# Mutating a minibinder against Hcp

The target is Hcp, the type VI secretion system tube protein, from Campylobacterales.

Target sequence: MSTTYMSIKGSTQGLITEGAFTPESVGNRYQNGHEDEMLIESYSYGSSIPTDENGFISGIRKHHSLNILKVTDRSSPLLFEALNKGETLNEIELRLYRTSYEGKPEHYFTIELSDAVITNLSTNNALESIDFRYRKIELRHEISSTSSSDDLRMGMNKS

Starting binder sequence: GKLTYSFKDGIARVRLYNKGYQFDFTFMMPGAESVDIEYDDDEITVYFYDKDDNELHSFTKSLN

Co-folded model of the target and the binder:
């Protein structure tokens, strides 16, 4: 079983996800220990690279927007405000959990976005779908201590 | 195009070669027991189903 939580810090509003996973915010969906994060129902992200007829890389990589699906919570009006104002979201962090060998939740993977903006927000039956474009992405495997990052404006390990 | 994928623990990892691009996508839907993937030149859609074949959710990504 995997569970994903997300925190968002905005350049003008501060910690947008403050209190987002509390009984007042999400009612019976609440679980202890992640009060300042959103519970993420689902997410998707990806990248693409152009290739030539021989399969060799022939151009610049593209990172596709992060999409998340979440229930309405305390952060929802603040995210709407961020969209309306074009607020830069300085830091977004997705924390991925799995069940360890001992049967305990363990944070094994992190997806971190820097200088993001919301590009789409839509709501259907109290589920919110949100797209984020970002300048920088970092992936970390917290158990194996491996990581990679890419800064779209300057490149992390500029070649 | 050519599509390969893996699905485990509610996570579908998809690689698509289409029209001179290699795409790598990750889609997550907890509680999903199966997936179905469709694509054309413009978009890819991943459908997630529970154990009773009810659709839980779908994602669509632009390939442009």
């Amino acid at each position: 079983m995997s569970t994903t939580y997300m925190s968002i810090k905005g350049s003008t509003q501060g910690l947008i996800t403050e209190g987002a996973f509390t009984p007042e915010s999400v009612g019976n969906r609440y679980q202890n220990g992640h009060e300042d994060e959103m519970l993420i129902e689902s997410y998707s992200y990806g990248s693409s690279i152009p290739t030539d007829e021989n399969g060799f890389i022939s151009g610049i990589r593209k990172h596709h927007s992060l999409n998340i699906l979440k229930v309405t919570d305390r952060s929802s009006p603040l995210l709407f405000e961020a969209l309306n104002k074009g607020e830069t979201l300085n830091e977004i962090e997705l924390r991925l959990y799995r069940t360890s060998y001992e049967g305990k939740p363990e944070h094994y993977f992190t997806i971190e976005l820097s200088d993001a903006v919301i590009t789409n927000l839509s709501t259907n039956n109290a589920l919110e779908s949100i797209d984020f474009r970002y300048r920088k992405i970092e992936l970390r495997h917290e158990i194996s201590s491996t990581s990679s990052s890419d800064d779209l404006r300057m490149g992390m390990n500029k070649s | 195009g050519k599509l390969t994928y893996s699905f485990k623990d509610g996570i579908a990892r998809v690689r698509l070669y289409n029209k001179g691009y290699q795409f790598d996508f990750t889609f997550m839907m907890p509680g999903a027991e199966s997936v179905d993937i469709e694509y054309d030149d413009d978009e890819i859609t991943v459908y997630f189903y529970d154990k009773d074949d009810n659709e839980l959710h779908s994602f669509t990504k632009s390939l442009n």

All structures and binding outcomes here are computed predictions, and none has been measured in an experiment.

## Trial 1: Phe27Ile and Phe59Thr

The Phe27Ile/Phe59Thr variant is predicted to bind neither better nor worse than the starting design, which remains the incumbent, or best design so far. Binder Ile27 rests against target Ser44, as the phenylalanine does. Binder Phe59 covers target Ser42, Tyr43, Ser44 and Asn67, whereas the smaller threonine only grazes Ser44. New contacts from binder Tyr21 to target Ser48 and binder Met28 to target Ser42 may offset that loss.

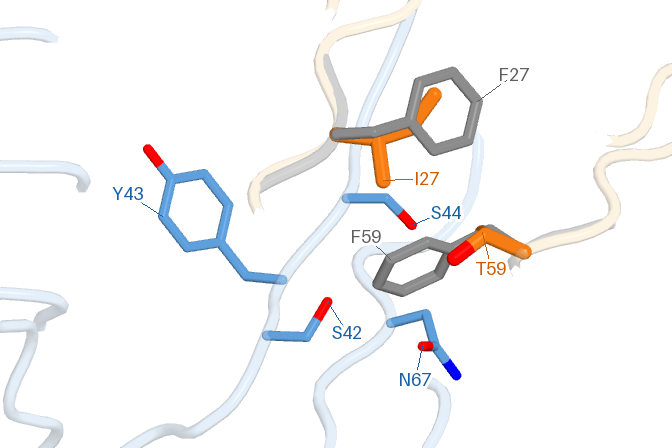
Phe59Thr and Phe27Ile beside target Ser42, Tyr43, Ser44 and Asn67, with old side chains gray, new ones orange and target residues blue. Each close-up shows one of several predicted models, with close polar atoms joined by dashes; the text goes by what most predictions agree on, which may be fewer bonds.

## Trial 2: Phe25Ile, Phe27Asn and His57Tyr

With Phe25Ile, Phe27Asn and His57Tyr, predicted binding goes down. In the incumbent, Phe25 lies against target Gly46 and His64, Phe27 against target Ser44, and His57 against target Leu69. The variant cannot be placed reliably. Glycine has no side chain and leaves a surface that a flat ring can cover, so losing the ring at 25 is one plausible cost.

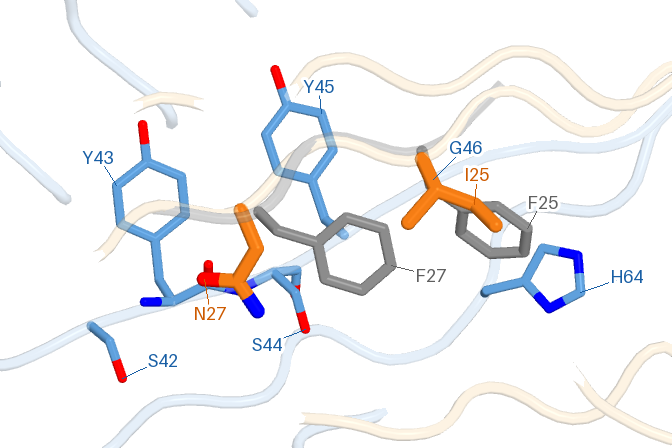
Phe27Asn and Phe25Ile, overlaid on the incumbent's pose near target Ser44, Gly46 and His64.

## Trial 3: Tyr21Lys and Gln22Gly

Modelled binding with Tyr21Lys and Gln22Gly worsens. The incumbent's Tyr21 leans on target Pro50, and its Gln22 pairs backbone to backbone with target Ile49. No dependable complex emerges for the variant. Lysine gives up a favorable pairing of ring and proline, and glycine tends to loosen a strand, so either could be responsible.

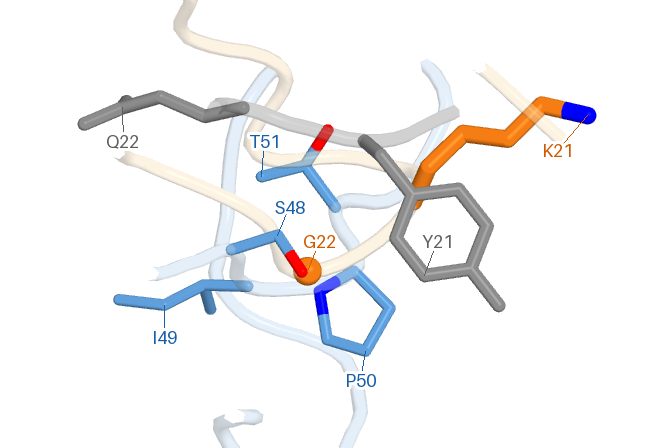
Gln22Gly and Tyr21Lys, superimposed on the incumbent's pose beside target Ile49 and Pro50.

## Trial 4: Gly20Arg, Phe23Tyr and Phe25Met

From what the model says, combining Gly20Arg, Phe23Tyr and Phe25Met likely diminishes binding. Binder Gly20 makes a backbone hydrogen bond with target Thr51, while Phe23 and Phe25 both touch target His64. The new contacts are uncertain. Arginine may restrict a loop shape open to glycine, or flexible methionine may cover target Gly46 less well than a ring.

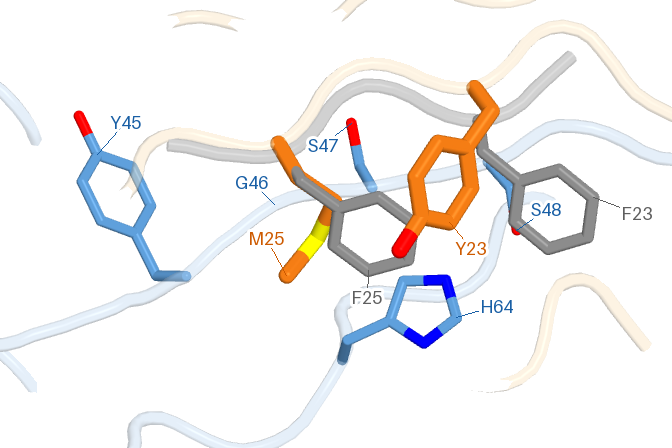
Phe25Met and Phe23Tyr near target Gly46, Ser48 and His64.

## Trial 5: Phe25Thr and Phe59Tyr

Phe25Thr and Phe59Tyr are predicted to render the binder less potent at binding than the incumbent. The two original rings cover target Gly46 and the stretch from Ser42 to Ser44, and the variant has no clear placement. Threonine offers much less nonpolar surface, while tyrosine adds a hydroxyl that is costly to bury without a partner. Either might explain the decline.

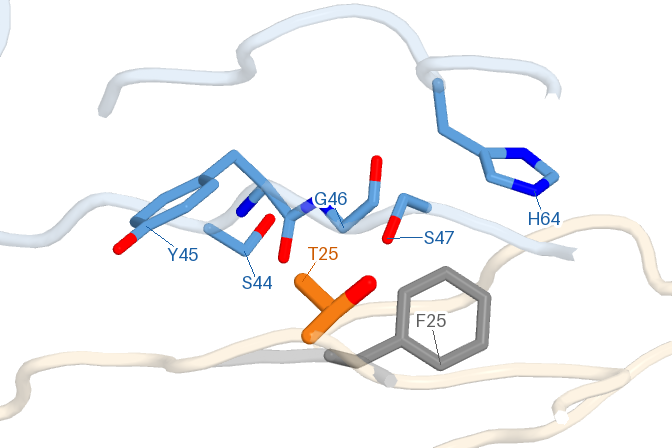
Phe25Thr, overlaid on the incumbent's pose beside target Gly46 and His64.

## Trial 6: His57Asp and Phe59Tyr

In the model, the His57Asp/Phe59Tyr variant looks like a worse binder than the incumbent. Its position on the target is unresolved. Aspartate would bring a negative charge to where binder His57 meets the nonpolar target Leu69, a likely mismatch. Phe59Tyr again accompanies a decline, though its own share cannot be separated.

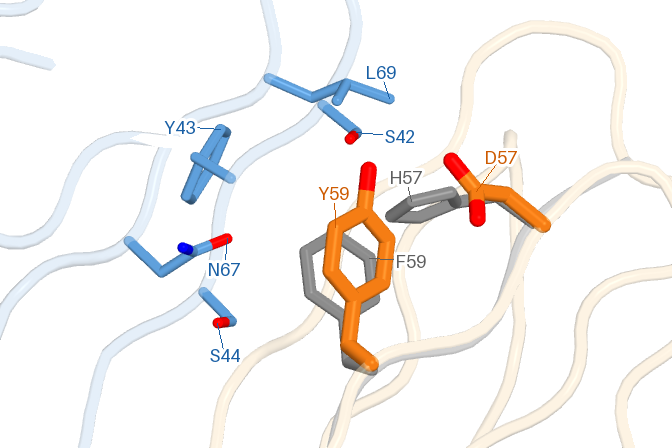
Phe59Tyr and His57Asp, laid onto the incumbent's pose near target Ser42, Asn67 and Leu69.

## Trial 7: Ile11Leu and Phe27Leu

For Ile11Leu with Phe27Leu, computed binding goes down. Binder Ile11 only brushes target Tyr43 and Tyr108, and binder Phe27 sits on target Ser44. Both replacements stay hydrophobic, yet the variant finds no convincing fit. The contacts do not explain this result.

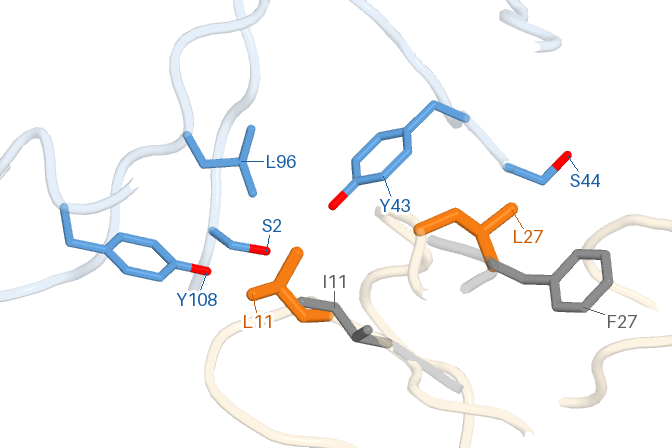
Phe27Leu and Ile11Leu, superimposed on the incumbent's pose near target Tyr43, Ser44 and Tyr108.

## Trial 8: Phe27Ile and Lys61Tyr

Predicted binding with Phe27Ile and Lys61Tyr worsens. The incumbent's Lys61 hydrogen-bonds to target Ser44 and the backbone of target Ser65, but the variant's contacts cannot be read with confidence. Since Phe27Ile is tolerated in trial 1, suspicion leans toward Tyr61, whose rigid ring may not fit where a slender chain does.

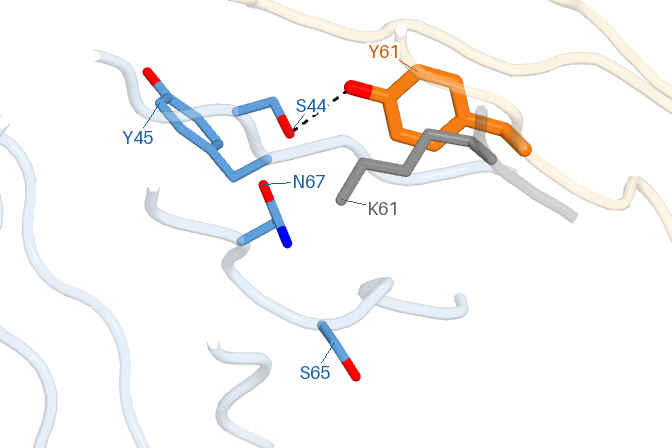
Lys61Tyr beside target Ser44, Tyr45, Ser65 and Asn67.

## Trial 9: Phe23Val and Phe27Gln

According to the model, Phe23Val with Phe27Gln likely diminishes binding. Binder Phe23 touches target Ser48 and His64, and binder Phe27 touches target Ser44. The variant yields no trustworthy arrangement. Shortening one side chain and making the other polar may erode the nonpolar face of this binder strand.

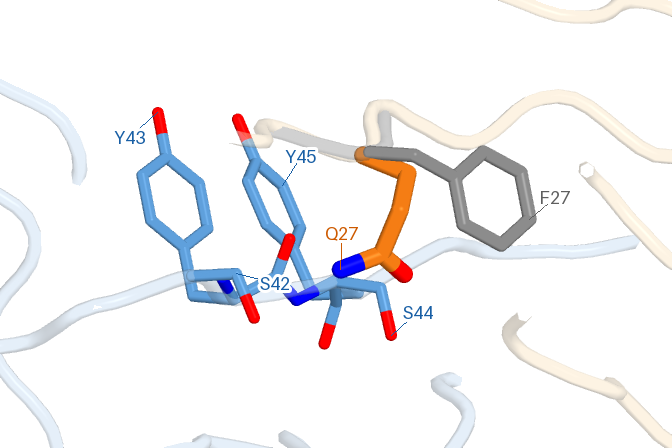
Phe27Gln, overlaid on the incumbent's pose along target Ser42 to Tyr45.

## Trial 10: Gln22Leu and Pro30Met

Gln22Leu and Pro30Met are predicted to make the binder far more potent at binding than the incumbent. Binder Leu22 keeps the backbone hydrogen bond to target Ile49. Where Pro30 hardly reaches target Ser2 and Glu41, Met30 lies against Glu41 and bonds to its backbone.

Proline lacks a backbone NH and often interrupts strands, so replacing it plausibly extends the pairing between the chains, although leucine may contribute too. Binder Lys61 loses some contacts, and binder Asn64 its bond to target Lys62. Both mutations are carried forward in the new incumbent.

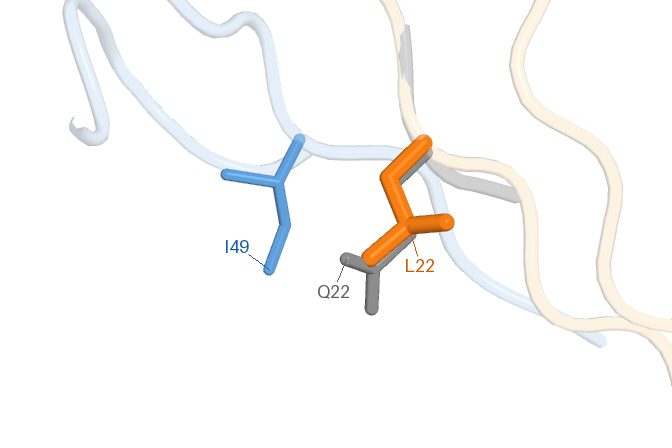
Gln22Leu beside target Ile49.

## Trial 11: Met28Glu and Met30Arg

The modelled Met28Glu/Met30Arg variant looks like a far worse binder than the incumbent. Both positions keep their backbone pairing. Glu28 adds hydrogen bonds to target Ser2 and Tyr43 but loses methionine's packing against target Ser42, and Arg30 forms a salt bridge with target Glu41. Charged groups must shed water to enter an interface, and these new bonds may not repay that cost.

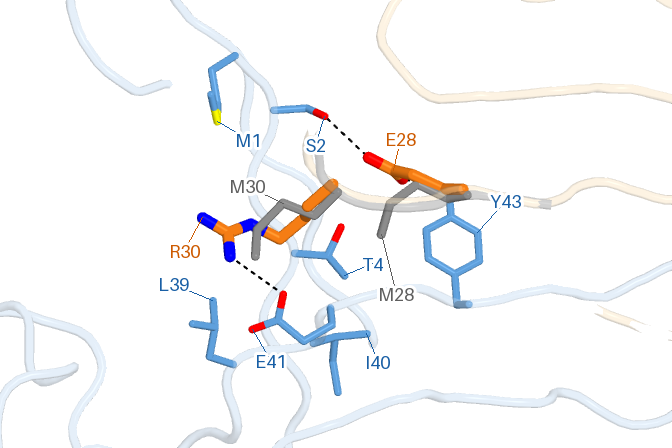
Met28Glu and Met30Arg near target Ser2, Glu41 and Tyr43.

## Trial 12: Tyr17Glu, Gly20Phe and Leu22Phe

With Tyr17Glu, Gly20Phe and Leu22Phe, predicted binding goes down sharply. The incumbent's Tyr17 and Gly20 both hydrogen-bond to target Thr51, and its Leu22 pairs with target Ile49. The variant's placement is uncertain, but the shorter glutamate may miss Thr51, and the new rings may crowd this end of the interface.

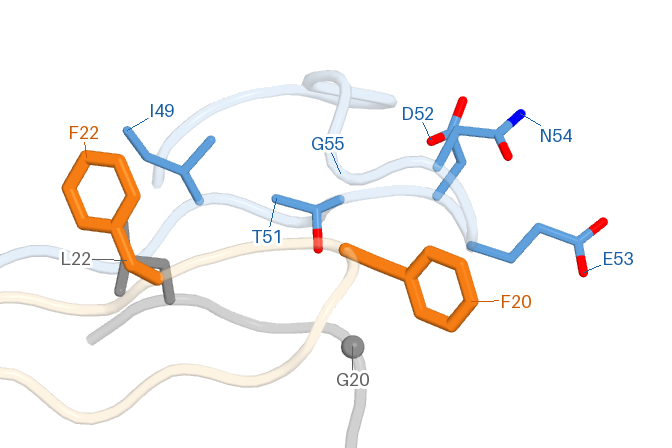
Gly20Phe and Leu22Phe, laid onto the incumbent's pose near target Ile49, Thr51 and Asp52.

## Trial 13: Asp24Leu, Met29Ala and Met30Phe

Computed binding with Asp24Leu, Met29Ala and Met30Phe worsens greatly. In the incumbent, Asp24 pairs with target Ser47, Met29 skims target Glu41 and Ser42, and Met30 holds on to Glu41. No reliable complex results. A rigid ring at 30 may disturb the backbone pairing there, or alanine may leave the binder's strand poorly supported.

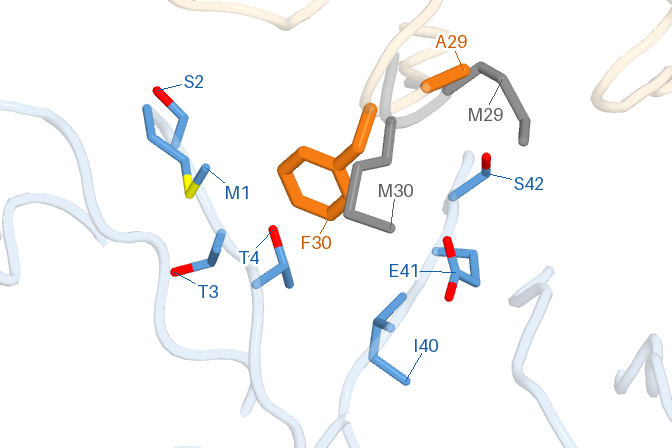
Met30Phe and Met29Ala near target Met1, Ser2, Glu41 and Ser42.

## Trial 14: Phe23Leu, Asp24Tyr and Lys61Met

From what the model says, Phe23Leu, Asp24Tyr and Lys61Met together likely have no effect on binding, so the incumbent stays. Binder Leu23 meets target Ser48 more lightly than the ring does, Tyr24 retains the backbone bond to target Ser47, and Met61 gives up the hydrogen bond to target Ser44.

Meanwhile, binder Tyr21 trades target Pro50 for a hydrogen bond to Thr51, and binder Phe25 gains contact with target Tyr45. The lysine's bond seems dispensable, at least alongside these adjustments.

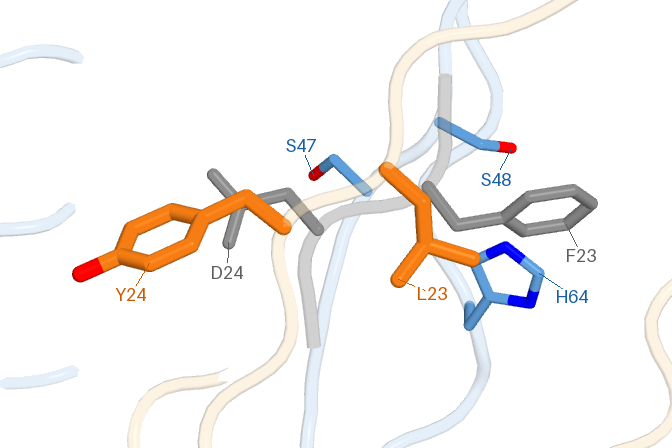
Phe23Leu and Asp24Tyr beside target Ser47, Ser48 and His64.

## Trial 15: Ile11Thr, Phe25Tyr and Met28Phe

Ile11Thr, Phe25Tyr and Met28Phe are expected to render the binder more potent at binding than the incumbent. Binder Thr11 stays marginal, just reaching target Tyr43, and Tyr25 keeps a ring on target Gly46 and His64. Phe28 preserves methionine's contacts with target Ser42 and Tyr43 and extends to target Ser2, Thr3 and Thr4.

The backbone of binder Asp9 also gains a hydrogen bond to target Ser2, and binder Met30 reaches target Leu39. Broader coverage by the ring at 28 is a plausible explanation, but no mutation is tested alone. All three pass into the new incumbent.

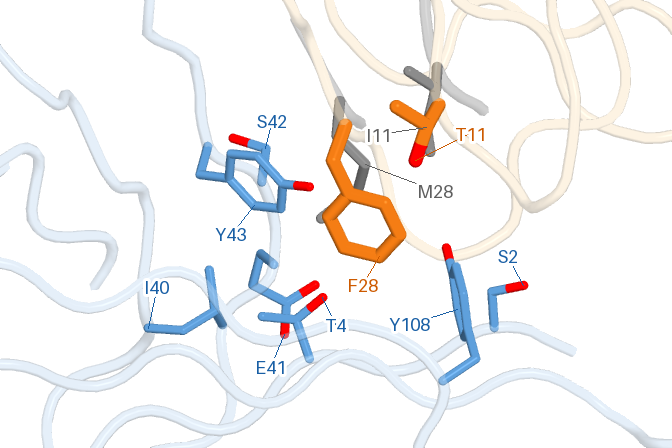
Met28Phe and Ile11Thr near target Ser2, Thr4, Tyr43 and Tyr108.

## Trial 16: Phe23Trp, Asp24Leu and Phe27Tyr

In the prediction, the Phe23Trp/Asp24Leu/Phe27Tyr variant looks like a much worse binder than the incumbent. It has no well-defined bound position. Binder Phe23 and Phe27 rest on target Ser48 and Ser44, and larger, more polar rings might force the paired strands apart, including the backbone bond from binder position 24 to target Ser47.

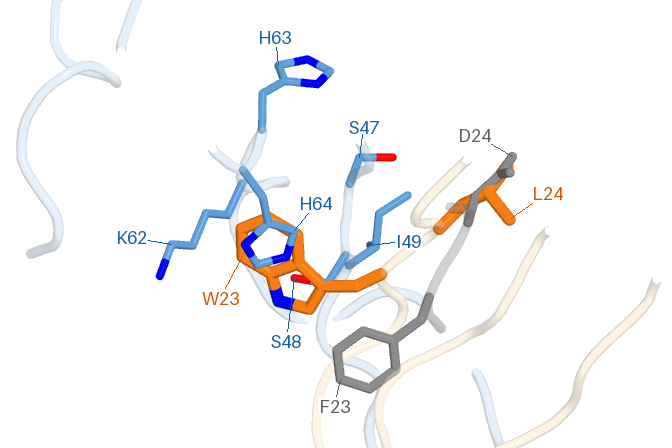
Phe23Trp and Asp24Leu, overlaid on the incumbent's pose near target Ser47, Ser48 and His64.

## Trial 17: Asp24Leu and His57Ile

With Asp24Leu and His57Ile, predicted binding stays put, and the incumbent is kept. Binder Leu24 maintains the backbone bond to target Ser47, and position 57 is in faint contact with target Leu69 both before and after. Binder Leu22 gains packing against target Ile49, while binder Phe59 loses it against target Tyr43 and Ser44. Tolerance of Asp24Leu here suggests that its companions drive the declines in trials 13 and 16.

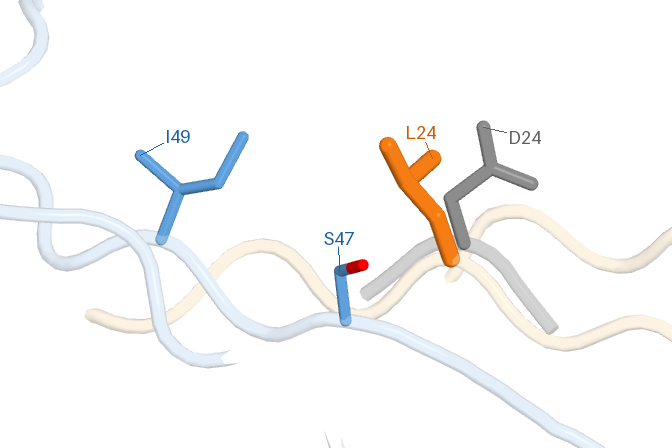
Asp24Leu beside target Ser47 and Ile49.

## Trial 18: Asp9His and Phe23Asp

Modelled binding with Asp9His and Phe23Asp worsens steeply. Binder Asp9 bonds through its backbone to target Ser2, and binder Phe23 covers target Ser48. The variant's own contacts are unresolved. Aspartate at 23 would put a charge in a nonpolar row of side chains, and histidine could reshape the loop at 9.

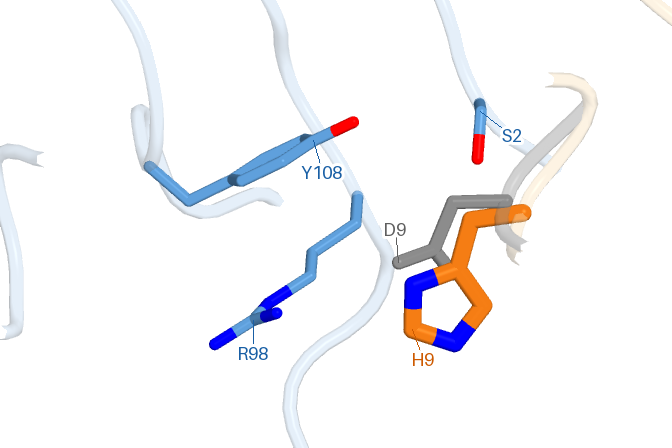
Asp9His, superimposed on the incumbent's pose near target Ser2, Arg98 and Tyr108.

## Trial 19: Asp9Ala and Phe28Val

The model indicates that Asp9Ala with Phe28Val likely diminishes binding by a wide margin. No credible placement emerges. Valine is probably too short to span target Ser2 to Thr4 as well as Tyr43, as binder Phe28 does. Replacing Asp9 may also unsettle the loop's bond to target Ser2.

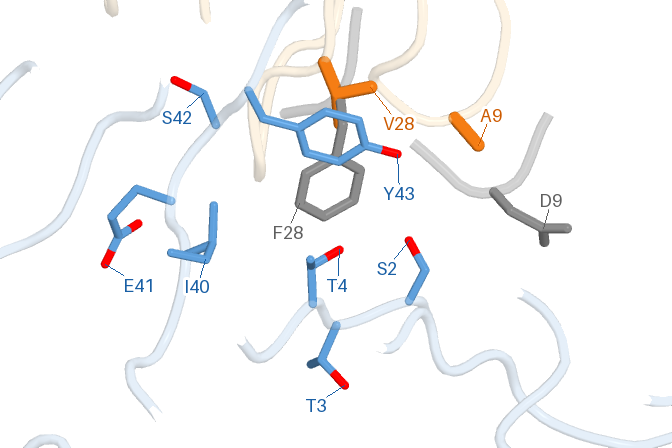
Phe28Val and Asp9Ala near target Ser2, Thr3, Thr4 and Tyr43.

## The final design and what the predictions favor

The best design is the incumbent from trial 15. It carries Ile11Thr, Gln22Leu, Phe25Tyr, Met28Phe and Pro30Met, has a confidently modelled interface, and is predicted to bind far better than the starting design.

Final sequence: GKLTYSFKDGTARVRLYNKGYLFDYTFFMMGAESVDIEYDDDEITVYFYDKDDNELHSFTKSLN

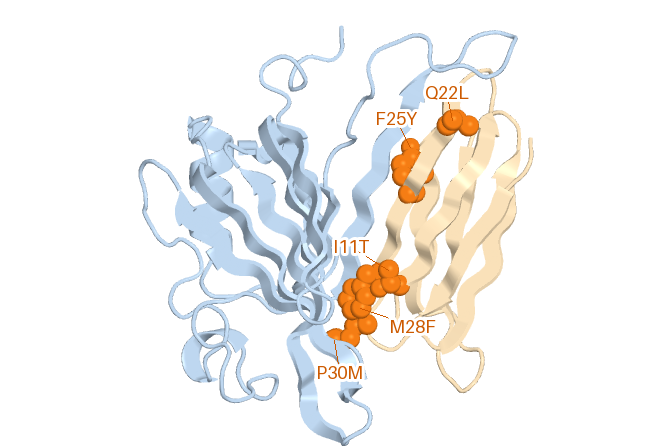
The final complex, with the target pale blue, the binder pale orange and side chains that differ from the start as orange spheres.

The predictions favor a binder strand that pairs with the target from Glu41 to Thr51, through the backbones of binder positions 20, 22, 24, 26, 28 and 30. They prefer glycine at 20, and leucine at 22 together with methionine in place of proline at 30. Position 24 accepts aspartate, tyrosine or leucine.

The small serines and glycine along this target strand appear to suit large, mostly nonpolar partners. The favored binder has Phe23, Tyr25 and Phe27 covering them, Tyr21 on target Pro50, and Phe28 reaching the target's N-terminal residues. Binder positions 57, 59 and 61 seem secondary, each tolerating some change.

The predictions disfavor combinations that put charges at binder positions 23, 28 or 30, remove the ring at 25, shrink 28, enlarge 20 or 23, make 27 polar, or replace Asp9. Because every trial changes several residues, these preferences for single positions remain inferences.